An exposed patch of nonpolar side chains poses a problem of fit: a binder must displace water from it while accommodating the polar groups at its rim. The site considered here, on a MoaD/ThiS family protein from Anaerolineaceae, presented leucine and methionine on strands, bordered by loops carrying isoleucine, proline and several polar residues.

Target sequence: MNKKPVINVRFFSHLKDKAGVDAISMEIAPNSTIADLKQQIIAAYPALDTHLTNILILINSQIAIDEDVIPDDCTVSFMTPIGGG

Starting sequence of the 93-residue helical minibinder: PSPETLALTVVINLNELAVLLRRSGKISARMFRKAVNVLQKGVDPLLNGEDLDDIFVDFRALAKDLREKSGGRFSKREQRIFNRAVRSLRAHQ

Modelled complex:
């Protein structure tokens, strides 16, 4: 059975305002990277386009980069500097 | 800007710098692991709204280490990233 992983996505600071929510659950393709997730998020939340660069990304509490593969049942947090606005 | 905003800016830029320096062979694997560990230790205080003074001390030391261990030979991109981190470090002082 090809069940897609489900993850929690959290948006902090200005990203919450742009998304209109602070957290969502998302199904992702198996072996999706952070880069893949960003594309999926922008498709669902177009207001975040251009806002997912130069940000801190955490898989659970660990600093992550675009190439990192996302495990099932984790939390991915996106954080932008508030003072950068 | 708040200390949290400054710390977040430093983590973003020093992590990117460390990755670029490692990929270009300008720092050792050991120096790269040290950089990641220093930045990672700053994440919990940042997220929990704790006092950030101690992590800024560590971040300033890391910036110096990355410059020294790379021989100070930054590309233009690496220099811009380093400068953004240093600007935020100086603003906290």
């Amino acid at each position: 059975m090809n069940k897609k992983p489900v993850i929690n996505v959290r948006f902090f600071s200005h990203l919450k305002d742009k998304a209109g929510v602070d957290a969502i659950s998302m199904e992702i393709a198996p072996n999706s990277t952070i880069a893949d997730l960003k594309q999926q998020i922008i498709a669902a939340y177009p207001a975040l386009d251009t806002h997912l660069t130069n940000i801190l990304i955490l898989i659970n509490s660990q600093i992550a980069i675009d190439e990192d593969v996302i495990p099932d049942d984790c939390t991915v947090s996106f954080m932008t500097p508030i003072g950068g606005g | 800007p708040s200390p949290e905003t400054l710390a977040l800016t430093v983590v973003i830029n020093l992590n990117e710098l460390a990755v670029l320096l490692r990929r270009s062979g300008k720092i050792s694997a050991r120096m790269f692991r040290k950089a990641v560990n220093v930045l990672q230790k700053g994440v919990d205080p940042l997220l929990n709204g704790e006092d950030l003074d101690d992590i800024f001390v560590d971040f300033r030391a890391l910036a110096k280490d990355l410059r020294e261990k790379s021989g100070g030979r930054f590309s233009k991109r690496e220099q811009r990233i380093f400068n953004r981190a240093v600007r935020s470090l100086r603003a906290h002082q």

All structures and outcomes were computed rather than measured, with the effect of each substitution inferred from the predicted interface. Substitutions were always made in the binder, and each design was compared with the best one so far, termed the template.

## Design 1: Pro3Val and Asp65Glu

Pro3 in helix 1 and Asp65 in helix 3 made no consistent contact with the target. Upon their substitution by valine and glutamate, the complex was predicted to form about as readily. Neither new side chain engaged the target, which probably explained the indifference, and the starting design remained the template.

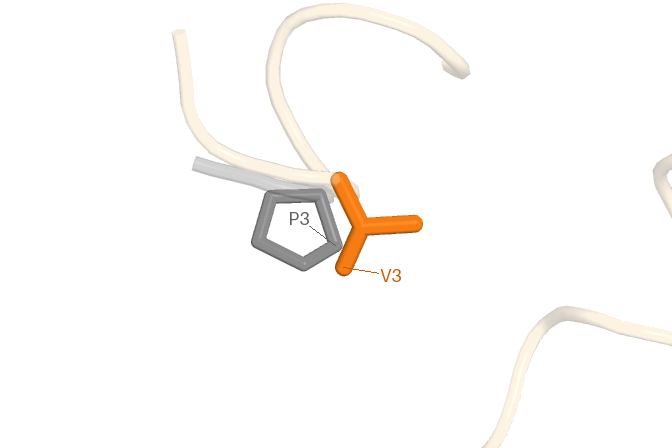
Pro3Val, with the old side chain gray and the new one orange; target residues, blue in close-ups, were too distant to be drawn here. Here and below, any dashes link polar atoms that lie close in one sampled model; only those that persist from model to model count as bonds in the text.

## Design 2: Thr9Ile

Thr9, in helix 1, only grazed the target's Pro81. The predicted verdict on the Thr9Ile variant was an improved binder. Isoleucine rested against the proline, suggesting that a larger, wholly nonpolar side chain covered the ring better while keeping threonine's β-branched shape. This design became the template.

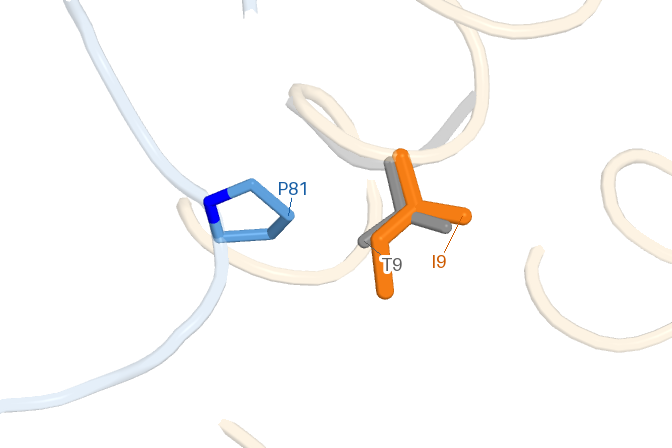
Thr9Ile beside the target's Pro81.

## Design 3: Arg23Glu

Arg23Glu reversed the charge of a helix 1 residue that formed a salt bridge with the target's Glu67. The modelled hold on the target was looser. Glu23 found no lasting partner, and the loss of charge pairing was the likely cause. Arg23 was retained.

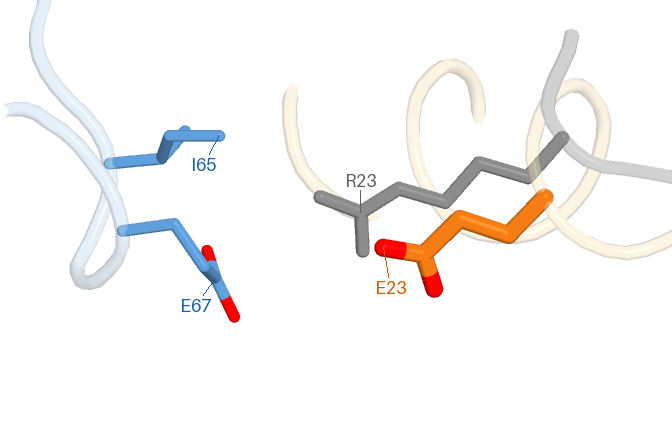
Arg23Glu with target residues Ile65 and Glu67.

## Design 4: Ile12Thr

Ile12, in helix 1, lay against the target's Asn54, Ile55, Leu56 and Pro81. Modelling suggested that, upon Ile12Thr, the binder lost much of its affinity. Threonine reached only Ile55 and Pro81, and the binder's Thr5 lost its contact with Pro81. The smaller, more polar residue probably underfilled a largely nonpolar space, and it was not kept.

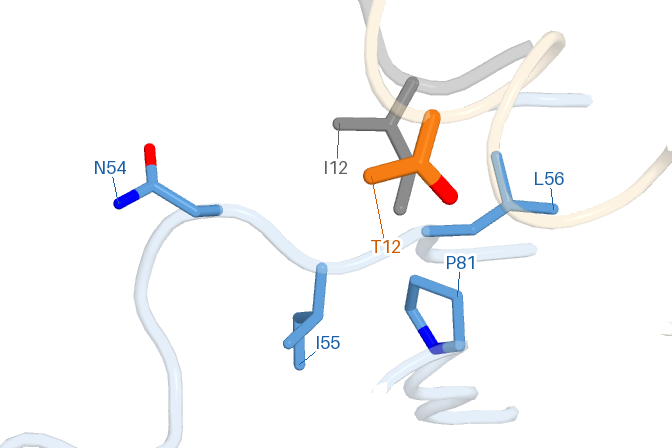
Ile12Thr among the target's Asn54, Ile55, Leu56 and Pro81.

## Design 5: Ile12Met and Arg23Val

The same isoleucine was changed to methionine, while valine replaced the arginine paired with the target's Glu67. Upon these substitutions, the complex was predicted to form far less readily. Met12 met the target's Ile55, Leu56 and Pro81 but not Asn54, and Val23 had no steady partner. New contacts, from binder Thr5 to target Gly84 and from binder Leu47 to target Phe12, evidently did not compensate. Altered packing and the missing salt bridge may both have contributed, and neither substitution was kept.

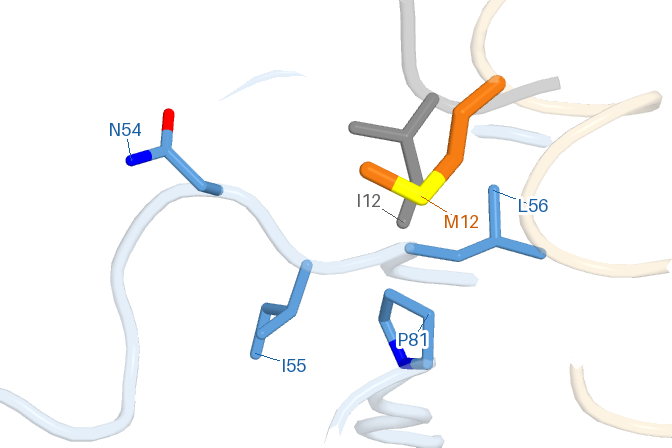
Ile12Met among the target's Asn54, Ile55, Leu56 and Pro81.

## Design 6: Lys76Arg

Lys76, in helix 4, had no regular contact with the target. The computed verdict on Lys76Arg was an equivalent binder. Arginine preserved the charge and likewise stayed off the interface, so it probably altered little. The template was unchanged.

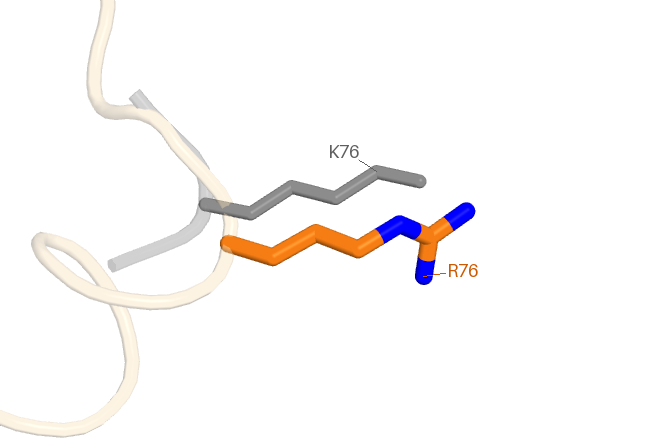
Lys76Arg, with no target residue near enough to be drawn.

## Design 7: Thr5Tyr and Ile9Trp

Thr5Tyr and Ile9Trp placed aromatic rings on successive turns of helix 1, where both original residues leaned on the target's Pro81. The predicted hold was much looser. Both new residues still touched Pro81, so the contacts did not explain the loss. Crowding was possible, but this design alone could not implicate either ring, and it was set aside.

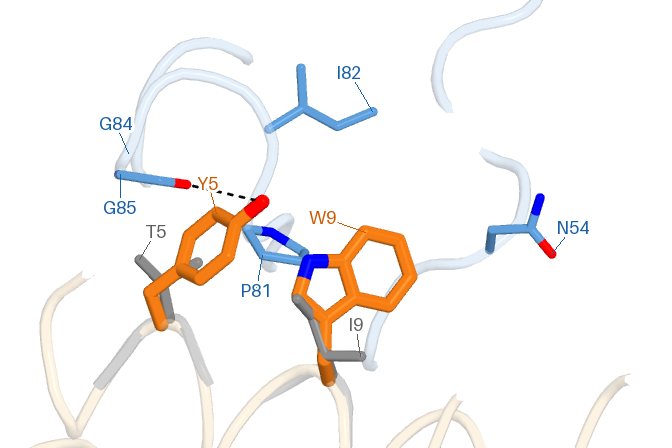
Thr5Tyr and Ile9Trp with the target's Asn54, Pro81, Ile82, Gly84 and Gly85.

## Design 8: Val19Ser

Val19, in helix 1, made no persistent contact with the target. Modelling suggested that, upon Val19Ser, affinity fell sharply. Serine made no such contact either, leaving no direct explanation. Valine may have supported the binder's fold or sheltered the target's nearby Ile65, and it was retained.

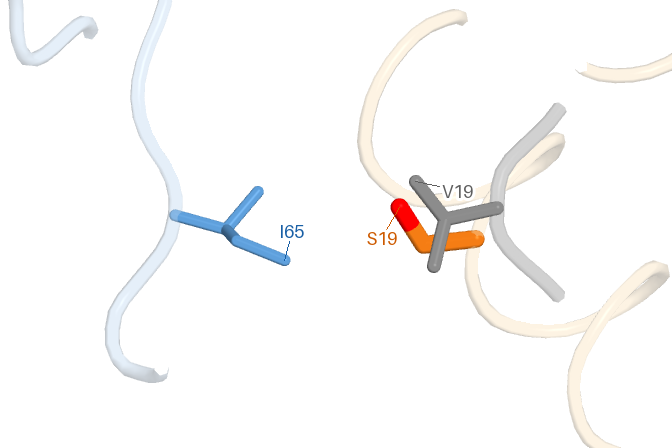
Val19Ser near the target's Ile65.

## Design 9: Asn15Leu and Lys76Ala

Asn15, in helix 1, brushed the target's Ile63 and Ile65, whereas Lys76 lay outside the interface. Upon Asn15Leu and Lys76Ala, the complex was predicted to form more readily. Leu15 settled against both isoleucines, the binder's Gln40 gained packing against Ile63, and Ala76 remained unengaged. Replacing an amide with hydrocarbon beside these nonpolar loop residues was the more plausible cause, although neither substitution was tested alone. Both entered the template.

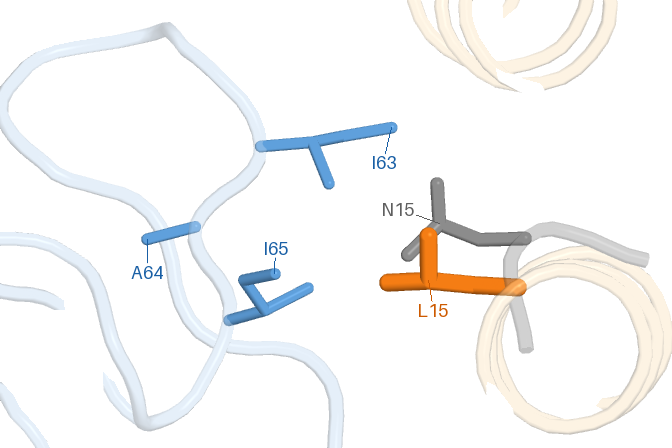
Asn15Leu with the target's Ile63, Ala64 and Ile65.

## Design 10: Leu46Met

Leu46, in helix 2, made only glancing contact with the target's Met79. The Leu46Met variant was predicted to be an equivalent binder. Methionine skimmed the target's Leu56 instead, apparently trading one marginal contact for another, and was not adopted.

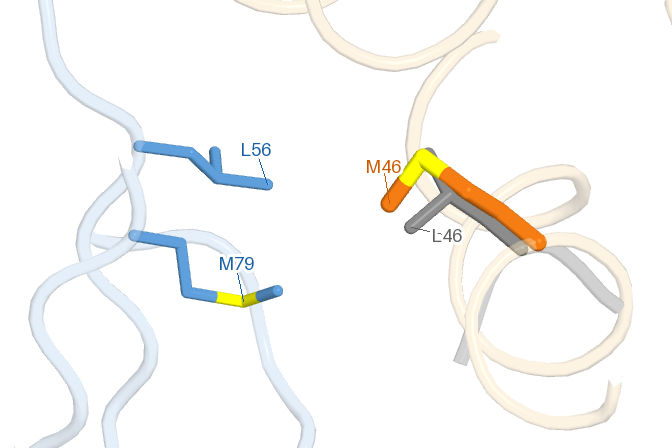
Leu46Met with the target's Leu56 and Met79.

## Design 11: Leu8Gln

Leu8Gln introduced an amide where helix 1 rested on the target's Leu56, Met79, Thr80 and Pro81. The computed hold loosened. Gln8 kept only Pro81, and the binder's Val11 parted from Leu56, although the binder's Thr5 gained packing against the target's Ile82 and a hydrogen bond to its backbone. Glutamine probably suited the nonpolar strand surface poorly, and Leu8 stayed.

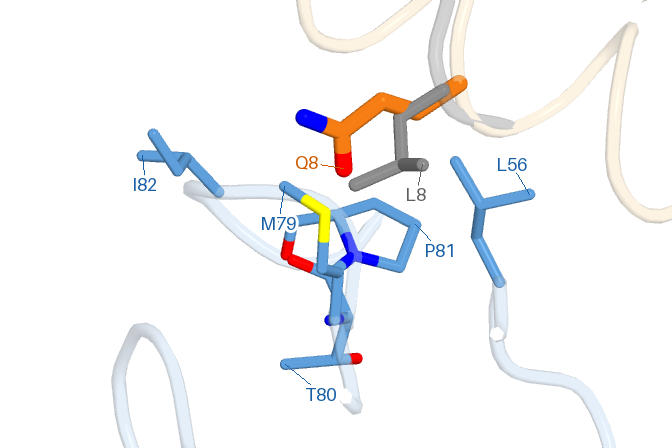
Leu8Gln with the target's Leu56, Met79, Thr80, Pro81 and Ile82.

## Design 12: Val43Ile and Leu47Phe

In helix 2 of the template, Val43 contacted the target's Leu58 and Ile63, and Leu47 its Met79. Modelling suggested that, upon Val43Ile and Leu47Phe, the binder roughly retained its affinity. Ile43 kept the same partners and Phe47 added the target's Leu56, but the binder's Leu8 lost Met79. The extra bulk seemed merely to redistribute the packing, and the template stood.

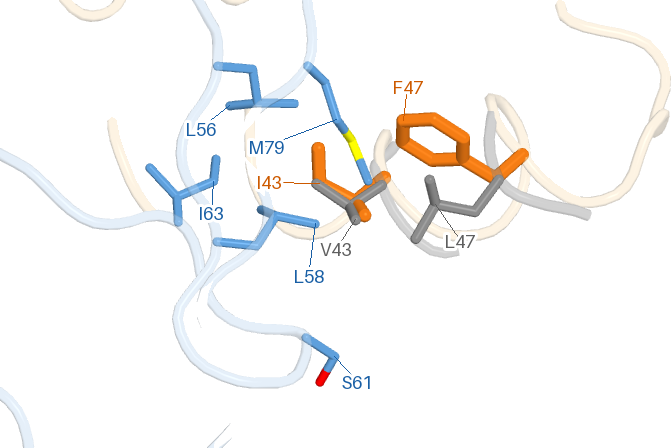
Val43Ile and Leu47Phe with the target's Leu56, Leu58, Ser61, Ile63 and Met79.

## Design 13: Thr5Asp and Val86Ile

Thr5 lay against the target's Pro81, while Val86, in helix 4, had no stable target contact. Upon Thr5Asp and Val86Ile, the complex was expected to form about as readily. Asp5 touched the target's Pro81 and Ile82 and hydrogen-bonded to the backbone of Ile82 and Gly83; the binder's Ile86 stayed unengaged. The cost of stripping water from a carboxylate may have offset the new bonds. Neither substitution was carried forward.

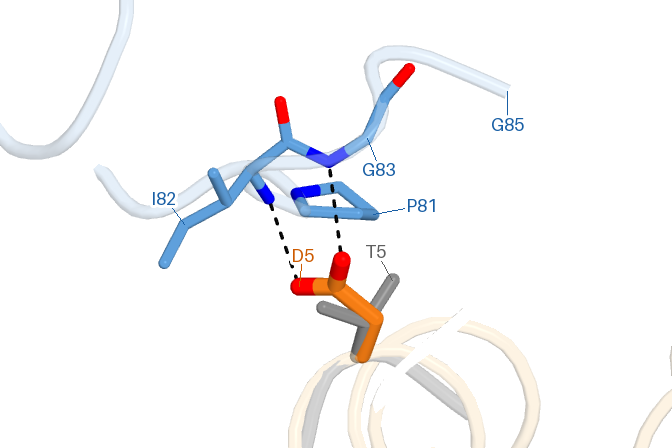
Thr5Asp with the target's Pro81, Ile82, Gly83 and Gly85.

## Design 14: Ile9Trp

Ile9, which covered the target's Pro81, was now replaced by tryptophan with Thr5 left intact. The predicted verdict was an equivalent binder. Tryptophan also lay on Pro81, apparently serving as isoleucine had, and Ile9 was kept. The loss in design 7 therefore probably arose from Thr5Tyr or from the two rings together, although the template had since changed.

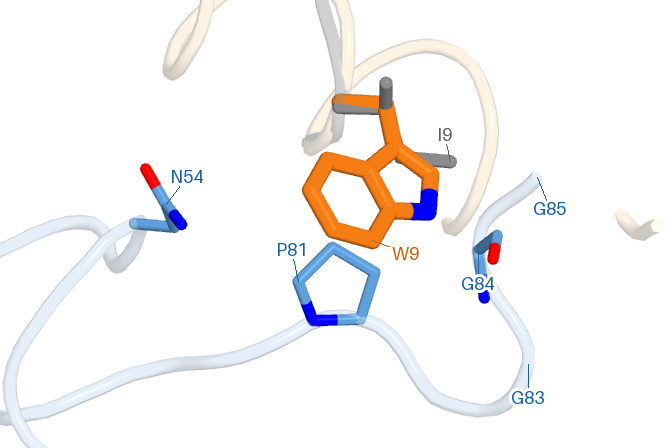
Ile9Trp with the target's Asn54, Pro81, Gly83, Gly84 and Gly85.

## Design 15: Glu16Gln

Glu16Gln removed the charge from a helix 1 residue that scarcely reached the target's Asn54. The modelled hold was neither appreciably tighter nor looser. Glutamine formed a hydrogen bond with Asn54, perhaps worth little more than the bonds to water it replaced, and was not adopted.

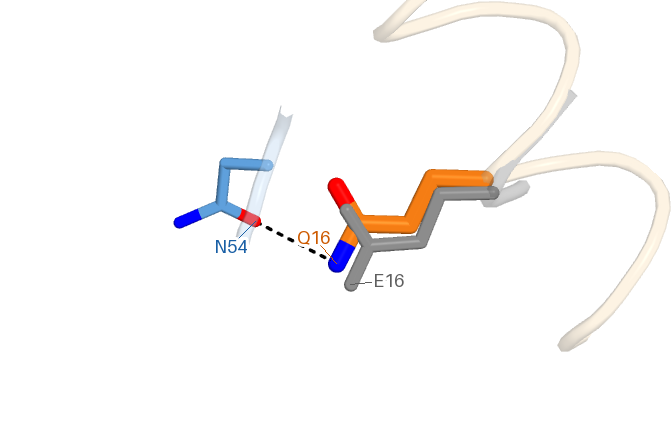
Glu16Gln beside the target's Asn54.

## Design 16: Leu15Phe

Leu15 sat against the target's Ile63 and Ile65. Modelling suggested that, upon Leu15Phe, the binder lost a great deal of affinity. Phenylalanine still met both isoleucines, and the binder's Leu47 gained the target's Leu58, but the binder's Gln40 lost its packing against Ile63. The larger, rigid ring may have fitted this loop poorly, and leucine was retained.

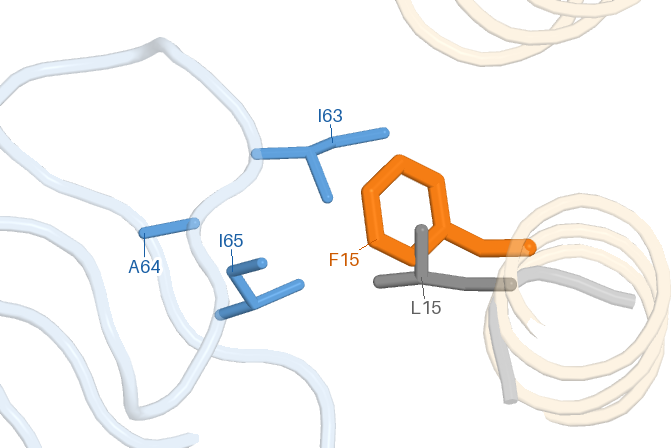
Leu15Phe with the target's Ile63, Ala64 and Ile65.

## Requirements of the site

The best design overall carried Thr9Ile, Asn15Leu and Lys76Ala. It was predicted to bind better than the starting design, and its interface was modelled with confidence.

Final sequence: PSPETLALIVVINLLELAVLLRRSGKISARMFRKAVNVLQKGVDPLLNGEDLDDIFVDFRALAKDLREKSGGRFSAREQRIFNRAVRSLRAHQ

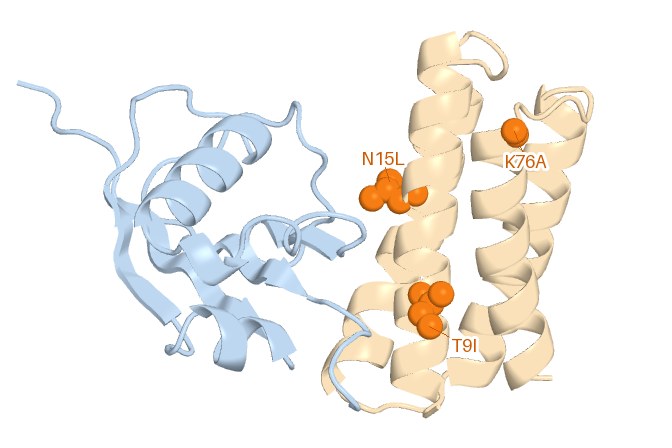
The final complex, with the target pale blue, the binder pale orange and the side chains that differ from the start as orange spheres.

The predictions favored a nonpolar face on binder helix 1: Leu8, Val11 and Ile12 around the target's Leu56, Ile9 on its Pro81, and Leu15 against its Ile63 and Ile65. Medium-sized aliphatic residues suited this face, although position 9 also accepted tryptophan. On helix 2, Val43 and Leu47 covered the target's Leu58, Ile63 and Met79, and enlarging both brought no predicted gain. Polar support came from a positive charge at binder position 23, opposite the target's Glu67, and from the binder's Gln40, which was never varied and hydrogen-bonded to the backbone of the target's Ser61 and Ile63.

The predictions disfavored the polar replacements tried at binder positions 8, 12 and 19, a negative charge at 23, phenylalanine at 15, paired aromatic rings at 5 and 9, and Met12 combined with Val23. Designs with extra hydrogen bonds at the rim fared about the same as their template. Overall, the predictions favored covering the nonpolar patch with side chains of matching size while preserving the salt bridge.